# Sequence variants of a minibinder against an iron-sulfur cluster biosynthesis family protein

The target was an iron-sulfur cluster biosynthesis family protein from Paenibacillaceae, or possibly one domain of it.

Target sequence: MNIQWSEQAIQEVQAKFGEDTKDLKLVFDSEGCGCSVDGVATIWAISAPLSDDLHAESNHFEIWYEKRHEVFFDDHMRITYQPEHRAFKLASDGQIYSNRFKIVDKRTNIQAL

Starting binder sequence: HSEAEIDRIVRMMFRRARRKVRRWLRRRRAENGSSAEAEEEDRRLIRDGLSAYLRANRHQARTNYGYSSREANRIIARLRRLLERFLNQ

Folding the sequences together gives this model.
């Protein structure tokens, strides 16, 4: 799996989540609390991948995904930023997975300190 | 939208999904071989991801193609049925 980020998309992630933002996770289902929209492919900012998460190739960020989602993602996908909608787009040559998504911060600030 | 348009998008979505599954299975066979256990695990992995994939296609039907919620539900119900038949072969 390979994910290419546009330069503007990279800058937008860094502006919103910090320039040191590293780990992101590609998910198909965003129903964490049931307040999400119609279950779409989206990105989470995460503190660390789970032990069985798989790593995707990318031009930026460490991108993780679940094995059970691998079959239905294309091998090559792009993430662009849509400034008129203040949202990201995820697509491949053959399919648009999400026209508009916002990256959700799932990094917990609860640490053993 | 007409029944013919709904049939067309259901067939398009099914052909996309079938191509992805076949490509993925070829890779899995190259990595793990062709045993009954490997095939059963592959079917399980595909079914685990299916619900999320169907939700993504429902979203596309509404946002990319302008179908109503009711029409999108019909499209996805038919797509699920086709995919389950394919996976049971």
């Amino acid at each position: 799996m390979n994910i290419q980020w546009s330069e503007q998309a990279i800058q937008e992630v860094q502006a919103k989540f910090g320039e040191d933002t590293k780990d992101l996770k590609l998910v198909f289902d965003s129903e964490g609390c049931g307040c999400s929209v119609d279950g779409v492919a989206t990105i989470w900012a995460i503190s660390a991948p789970l032990s069985d998460d798989l790593h995707a190739e990318s031009n930026h960020f460490e991108i993780w995904y679940e094995k059970r989602h691998e079959v239905f993602f294309d091998d090559h996908m792009r993430i662009t930023y849509q400034p008129e909608h203040r949202a990201f787009k995820l697509a491949s040559d053959g399919q648009i997975y999400s026209n508009r998504f916002k990256i959700v911060d799932k990094r917990t600030n609860i640490q053993a300190l | 939208h007409s029944e013919a348009e709904i049939d067309r998008i259901v067939r398009m979505m099914f052909r996309r999904a079938r191509r992805k599954v076949r490509r993925w299975l070829r890779r899995r066979r190259a990595e793990n071989g062709s045993s009954a256990e490997a095939e059963e695990e592959d079917r399980r992995l595909i079914r685990d991801g299916l619900s999320a994939y169907l939700r993504a296609n429902r979203h596309q039907a509404r946002t990319n193609y302008g179908y109503s919620s009711r029409e999108a539900n019909r499209i996805i119900a038919r797509l699920r049925r086709l995919l389950e038949r394919f996976l049971n072969q």

All structures, and the effect of every mutation, were inferred by computation rather than measured.

## 1. N32H

N32H was predicted to leave binding essentially unchanged, and the starting design remained the running best. Position 32, in the binder's first helix, made no persistent contact with the target as asparagine or histidine, which probably explains the tolerance.

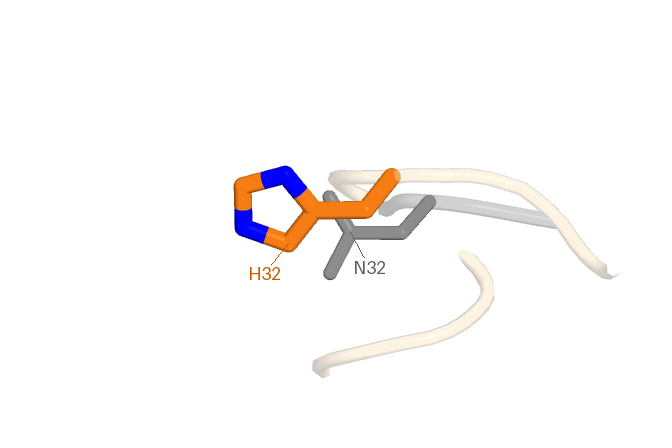
Close-up of N32H, with the old side chain gray and the new one orange; target residues, otherwise blue, are too distant to be drawn. In every panel, a dashed line is a polar contact in that particular model; only those that persist from model to model count as bonds in the text.

## 2. R58H and R62D

Together, R58H and R62D were predicted to impair binding and were discarded. In the binder's second helix, R58 had formed a salt bridge with target D38, and R62 had grazed the same residue. Neither replacement kept steady contact. Removing positive charge beside an acidic target loop was a plausible cause, although the two effects could not be separated.

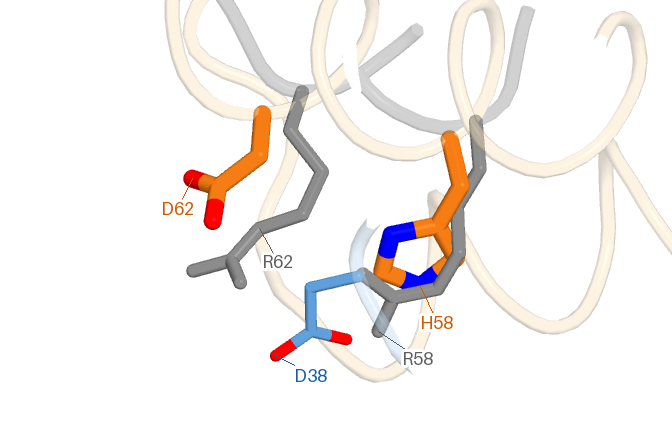
R58H and R62D, shown with target D38.

## 3. G49A

Weaker binding was predicted for G49A, so glycine was retained. Binder G49, in the second helix, had only skimmed target R68 and F72, whereas alanine rested against F72. Although alanine usually stabilizes helices, even a methyl group may have crowded this close approach to the target.

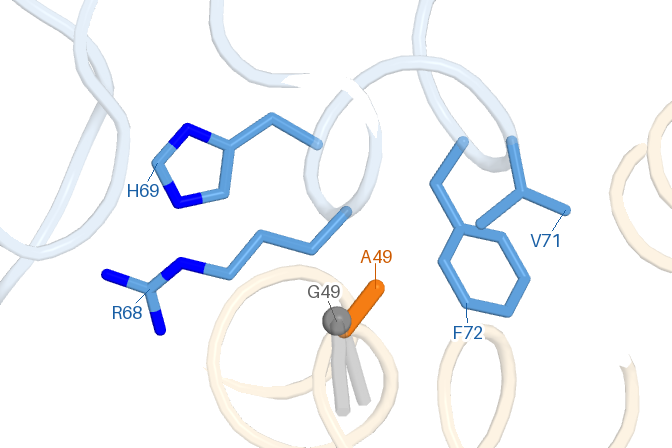
G49A, shown with target R68, H69, V71 and F72.

## 4. R28D

R28D was predicted to impair binding and was not kept. Binder R28, in the first helix, had lain near the like-charged target K67, and aspartate turned this pairing into a salt bridge. Elsewhere, binder I46 lost contact with target F72. The local contacts did not explain the outcome: an apparent charge repair brought no overall benefit.

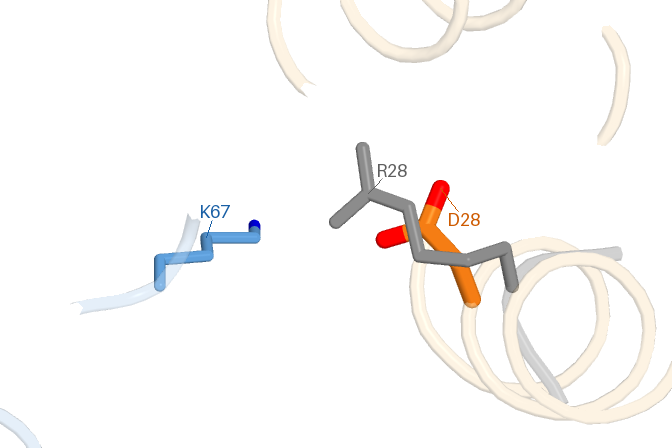
R28D, shown with target K67.

## 5. V21I and N57E

The combination of V21I and N57E was predicted to improve binding and became the running best. In the binder's first helix, V21 had leaned on target F72, and the larger isoleucine reached both V71 and F72. Position 57, in the second helix, only brushed target Q95 before and after. Binder K20 also gained a hydrogen bond to the target F72 backbone. Fuller hydrophobic coverage may have helped, but neither mutation was tested alone.

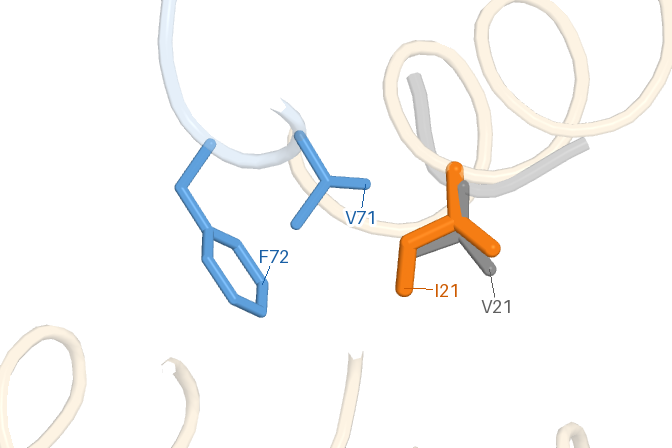
V21I, shown with target V71 and F72.

## 6. Q60E

For Q60E the prediction was impaired binding, and the running best was unchanged. Both glutamine and glutamate at this second-helix position made only marginal contact with target I96, so the contacts offered little explanation. A negative charge may have been unwelcome beside the carbonyl oxygens of the target strand, or one helical turn from binder E57.

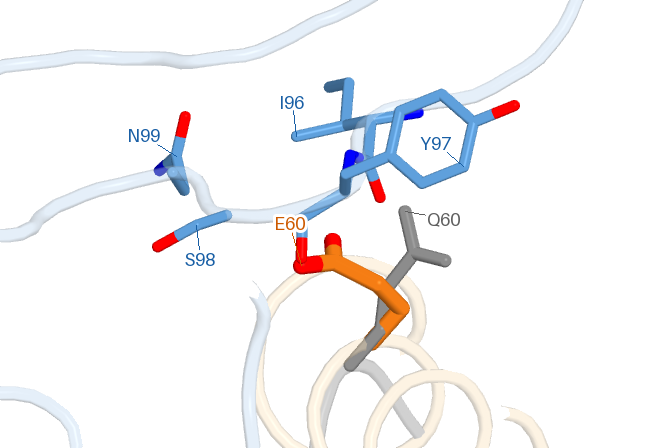
Q60E, with the old binder superposed on the new pose, shown with target I96, Y97, S98 and N99.

## 7. A52D

A52D was predicted to improve binding and was carried forward with V21I and N57E. Binder A52, in the second helix, had sat against target F28. Aspartate preserved that contact while adding a salt bridge to target R68 and a hydrogen bond to target H69. The short carboxylate appeared to suit a spot where polar partners bordered an aromatic surface. Binder Q60 also gained contacts with target Y97, while binder I21 slipped off target F72.

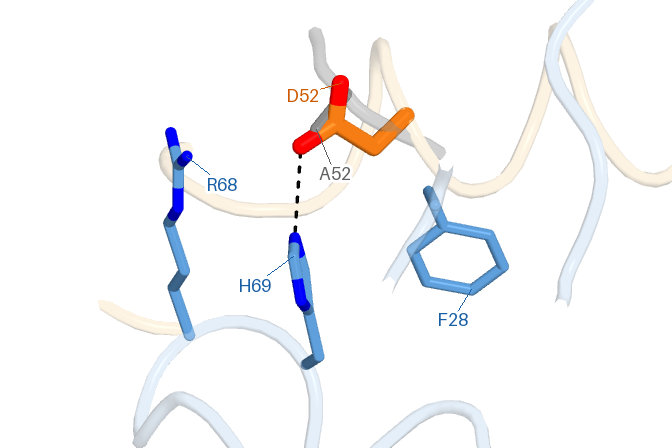
A52D, shown with target F28, R68 and H69.

## 8. N64Q

No clear change in binding was predicted for N64Q, which was not adopted. Binder N64, in the second helix, had lain against target I96 and hydrogen-bonded to its backbone, whereas the longer glutamine scarcely reached it. Binder Q60 shifted its hydrogen bonding from target Q95 and Y97 to the I96 backbone, perhaps compensating.

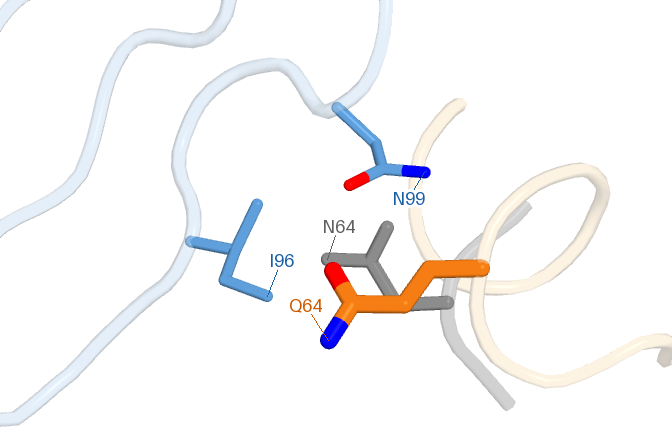
N64Q, shown with target I96 and N99.

## 9. I21L and I46L

Combining I21L and I46L was predicted to impair binding, and both isoleucines were retained. These binder positions, one in each of the first two helices, contacted target V71 before and after. The losses lay elsewhere, between binder E57, R62 and N64 and target Q95, D38 and I96, respectively. Altered side-chain branching may have shifted the helices, but neither mutation could be singled out.

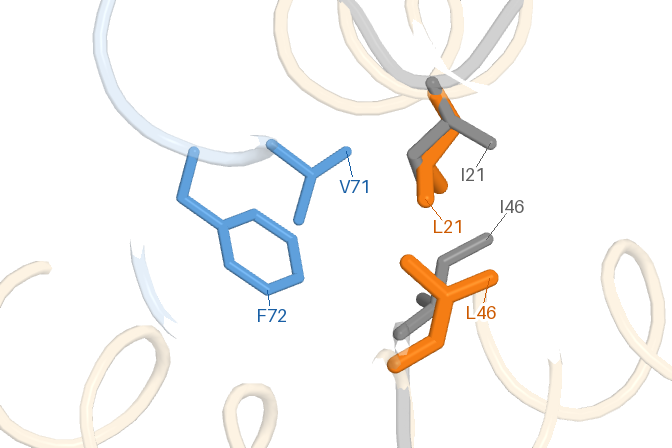
I21L and I46L, shown with target V71 and F72.

## 10. K20N

K20N was predicted to impair binding and was dropped. From the binder's first helix, K20 had stretched across target F72 and donated hydrogen bonds to its backbone and to target Q95 and Y97. Asparagine exchanged all of this for a hydrogen bond to target D74. The site probably needed lysine's long aliphatic stem and terminal amine to link the target's helix and strand.

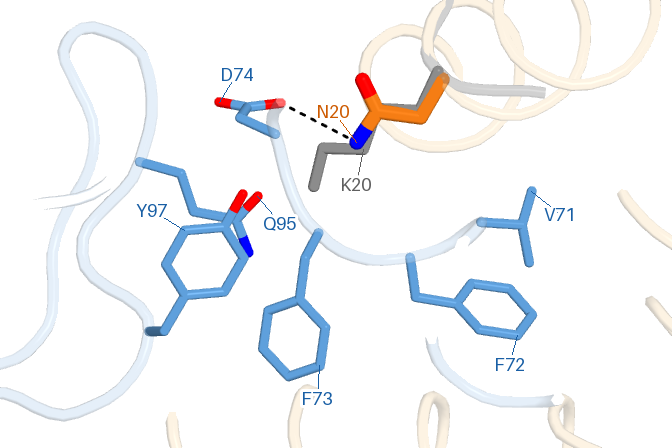
K20N, shown with target V71, F72, F73, D74, Q95 and Y97.

## 11. Q60V

With Q60V, predicted binding stayed about the same, and glutamine was kept. In the running best, binder Q60 had hydrogen-bonded to target Q95 and the Y97 backbone and lain against Y97. Valine made only glancing contact with target I96 and Y97. Those hydrogen bonds thus seemed dispensable, suggesting that the earlier Q60E penalty arose from added charge rather than loss of the amide.

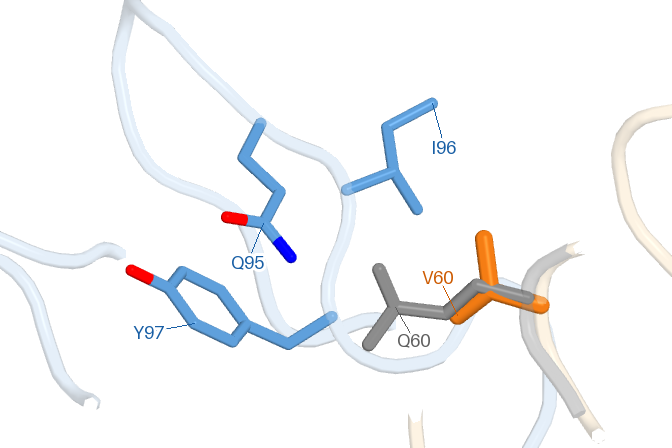
Q60V, shown with target Q95, I96 and Y97.

## 12. Y53R and R58W

Y53R with R58W was predicted to impair binding severely, and the candidate was rejected. Binder Y53, in the second helix, had lain against target F72; arginine contacted both F28 and F72, bringing a charge to an aromatic patch. Tryptophan at 58 lost arginine's contact with target V37 and its salt bridge to D38, and found no stable partner. Either change could have been costly, and their shares were unresolved.

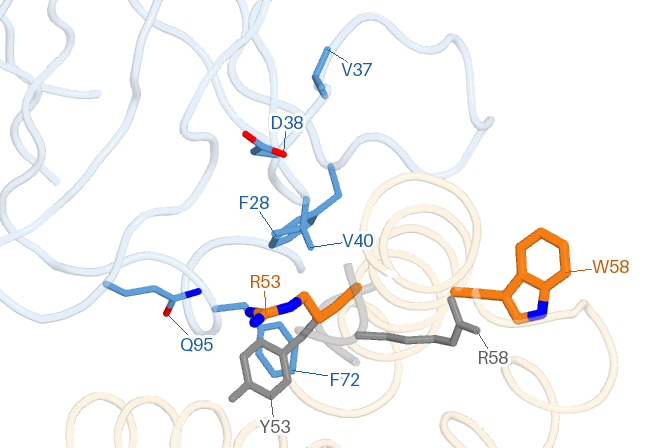
Y53R and R58W, shown with target F28, V37, D38, V40, F72 and Q95.

## 13. A56L

A56L had little predicted effect on binding and was not carried forward. Binder A56, in the second helix, had touched target F28, and leucine extended to Y97 as well. Meanwhile, binder E57 and Q60 lost their hydrogen bonds to target Q95. The site evidently had room for a larger side chain, though gains and losses may have cancelled.

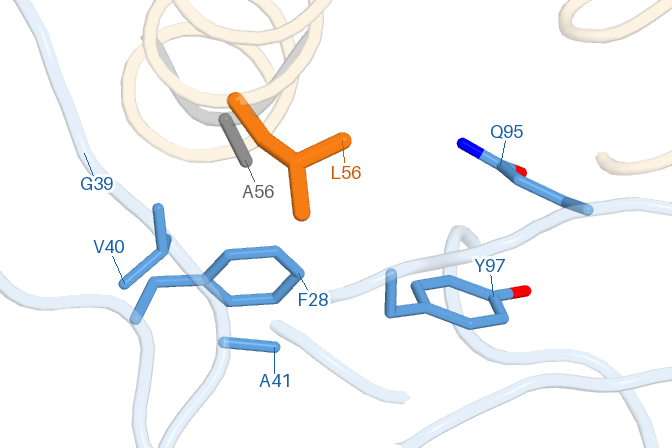
A56L, shown with target F28, G39, V40, A41, Q95 and Y97.

## 14. R28Q and N64Q

Pairing R28Q with N64Q was predicted to impair binding, so the running best stood. Glutamine at binder position 28 removed the like-charge pairing with target K67 but made no lasting contact. At 64, contact moved from target I96 to D38. Because N64Q alone had been neutral, R28Q or the combination was implicated. As with R28D, replacing this arginine did not help, for reasons the contacts left unclear.

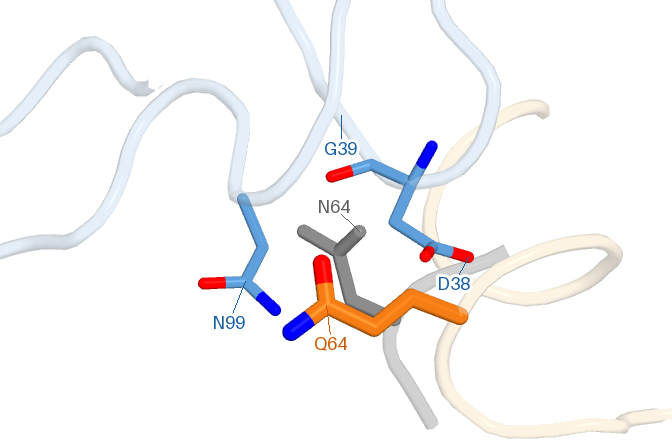
N64Q, with the old binder superposed on the new pose, shown with target D38, G39 and N99.

## 15. R27H

R27H was predicted to be roughly neutral for binding and was not adopted. Binder R27, in the first helix, had formed a salt bridge with target D75, which histidine only grazed. The bridge may have been worth little because binder R23 also paired with D75.

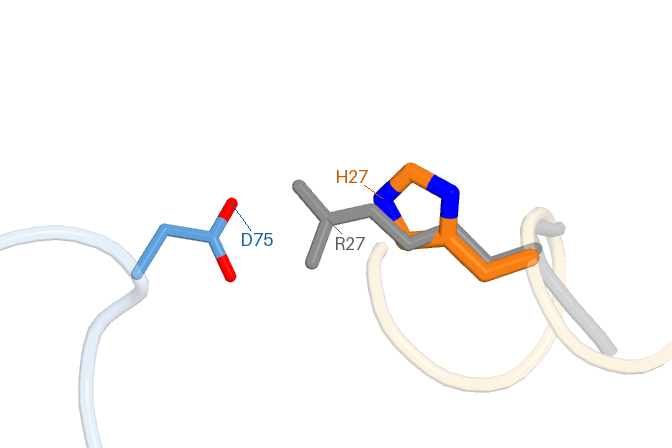
R27H, shown with target D75.

## 16. E57M

Predicted binding was little altered by E57M, and glutamate stayed. In the running best, binder E57 had hydrogen-bonded to target Q95, whereas methionine made only slight contact with it. Tolerance of a nonpolar replacement suggested that this bond contributed little.

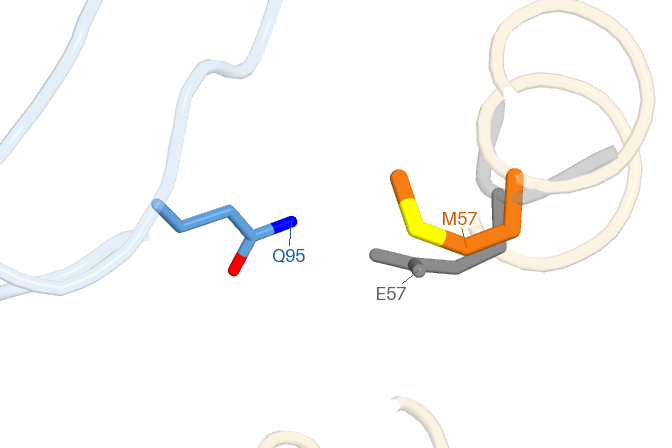
E57M, shown with target Q95.

## 17. A56F

A56F was predicted to improve binding, and this candidate became the running best. Where binder A56 had met only target F28, phenylalanine nestled among F28, V40, A41, Q95 and Y97. Binder D52 also exchanged its contact with target F28 for a hydrogen bond to S30. Since leucine had given no gain, hydrophobicity alone seemed insufficient; the broad, flat ring probably filled this partly aromatic pocket more completely.

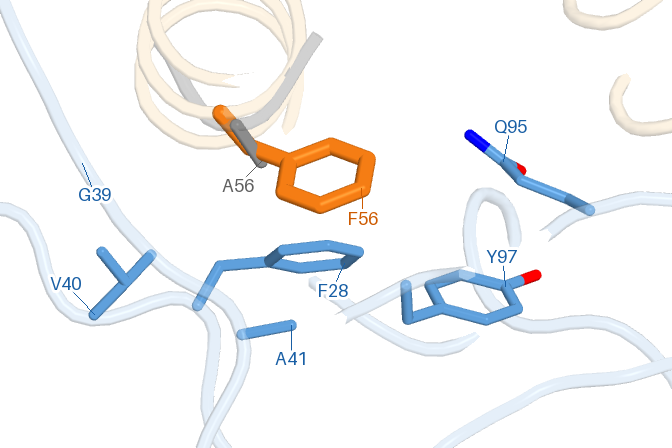
A56F, shown with target F28, G39, V40, A41, Q95 and Y97.

## 18. M13F and S35T

M13F and S35T together were predicted to make no appreciable difference to binding, and neither was kept. Binder positions 13, in the first helix, and 35, in the following loop, had no sustained target contact before or after. Some contacts shifted elsewhere without evident consequence.

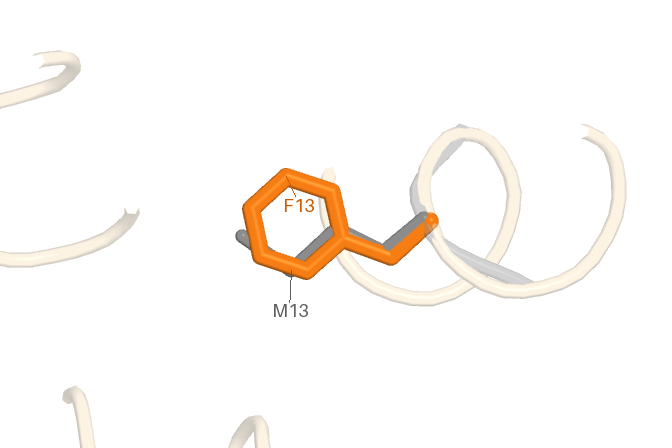
M13F, with no target residue near enough to be drawn.

## 19. M13F and S34A

Combining M13F with S34A likewise left predicted binding about level, and the running best was retained. Neither binder position 13 nor loop position 34 engaged the target steadily with its old or new side chain, consistent with the lack of effect.

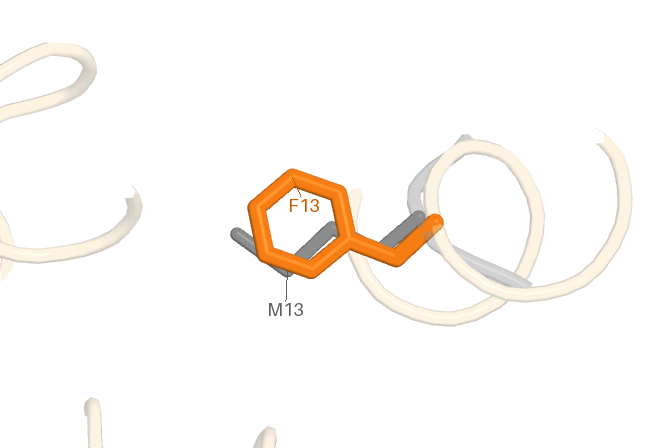
M13F in this candidate, with no target residue within drawing range.

## Final design

The best design overall was candidate 17, carrying V21I, A52D, A56F and N57E. It was predicted to bind far better than the starting design, and its interface was modelled with confidence.

Final binder sequence: HSEAEIDRIVRMMFRRARRKIRRWLRRRRAENGSSAEAEEEDRRLIRDGLSDYLRFERHQARTNYGYSSREANRIIARLRRLLERFLNQ

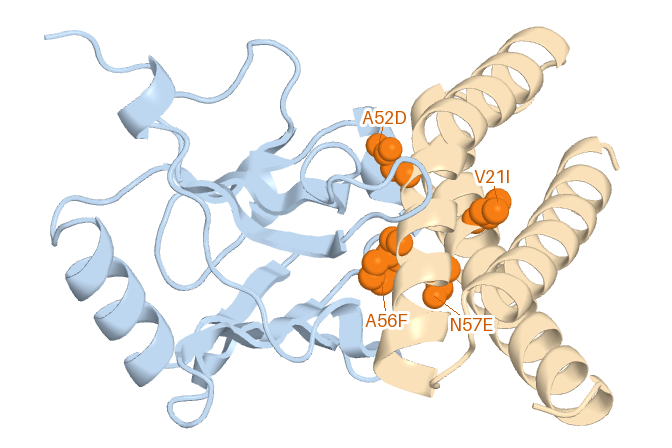
The final complex, with the target pale blue, the binder pale orange and the side chains that differ from the start as orange spheres.

## What the predictions favored at this target

The predictions favored hydrophobic coverage of two neighboring target surfaces. The pocket formed by target F28, V40, A41, Q95 and Y97 preferred phenylalanine at binder position 56 to alanine or leucine. Target V71 and F72 were covered by binder I21, W24, L50 and Y53, with glycine preferred to alanine at 49. Of these, W24 and L50 were never varied, and the gain with I21 came jointly with N57E.

Among polar residues, the clearest preferences were for aspartate at binder position 52, facing target S30, R68 and H69, and for lysine at 20, linking target F72 to Q95 and Y97. Binder arginines complemented the acidic target loops, with R23 at D74 and D75 and R58 at D38, although R23 was untested and R58 was replaced only alongside other mutations. Binder positions 27, 57, 60 and 64 could each give up a polar contact at little predicted cost, and mutations at 13, 32, 34 and 35, which lacked steady target contact, offered nothing.

The predictions argued against enlarging binder G49, shortening K20, placing an acid at 60 or swapping both I21 and I46 for leucine. They also disfavored replacing R28, despite its proximity to target K67. Most of all, they disfavored giving up binder Y53 and R58 together for arginine and tryptophan.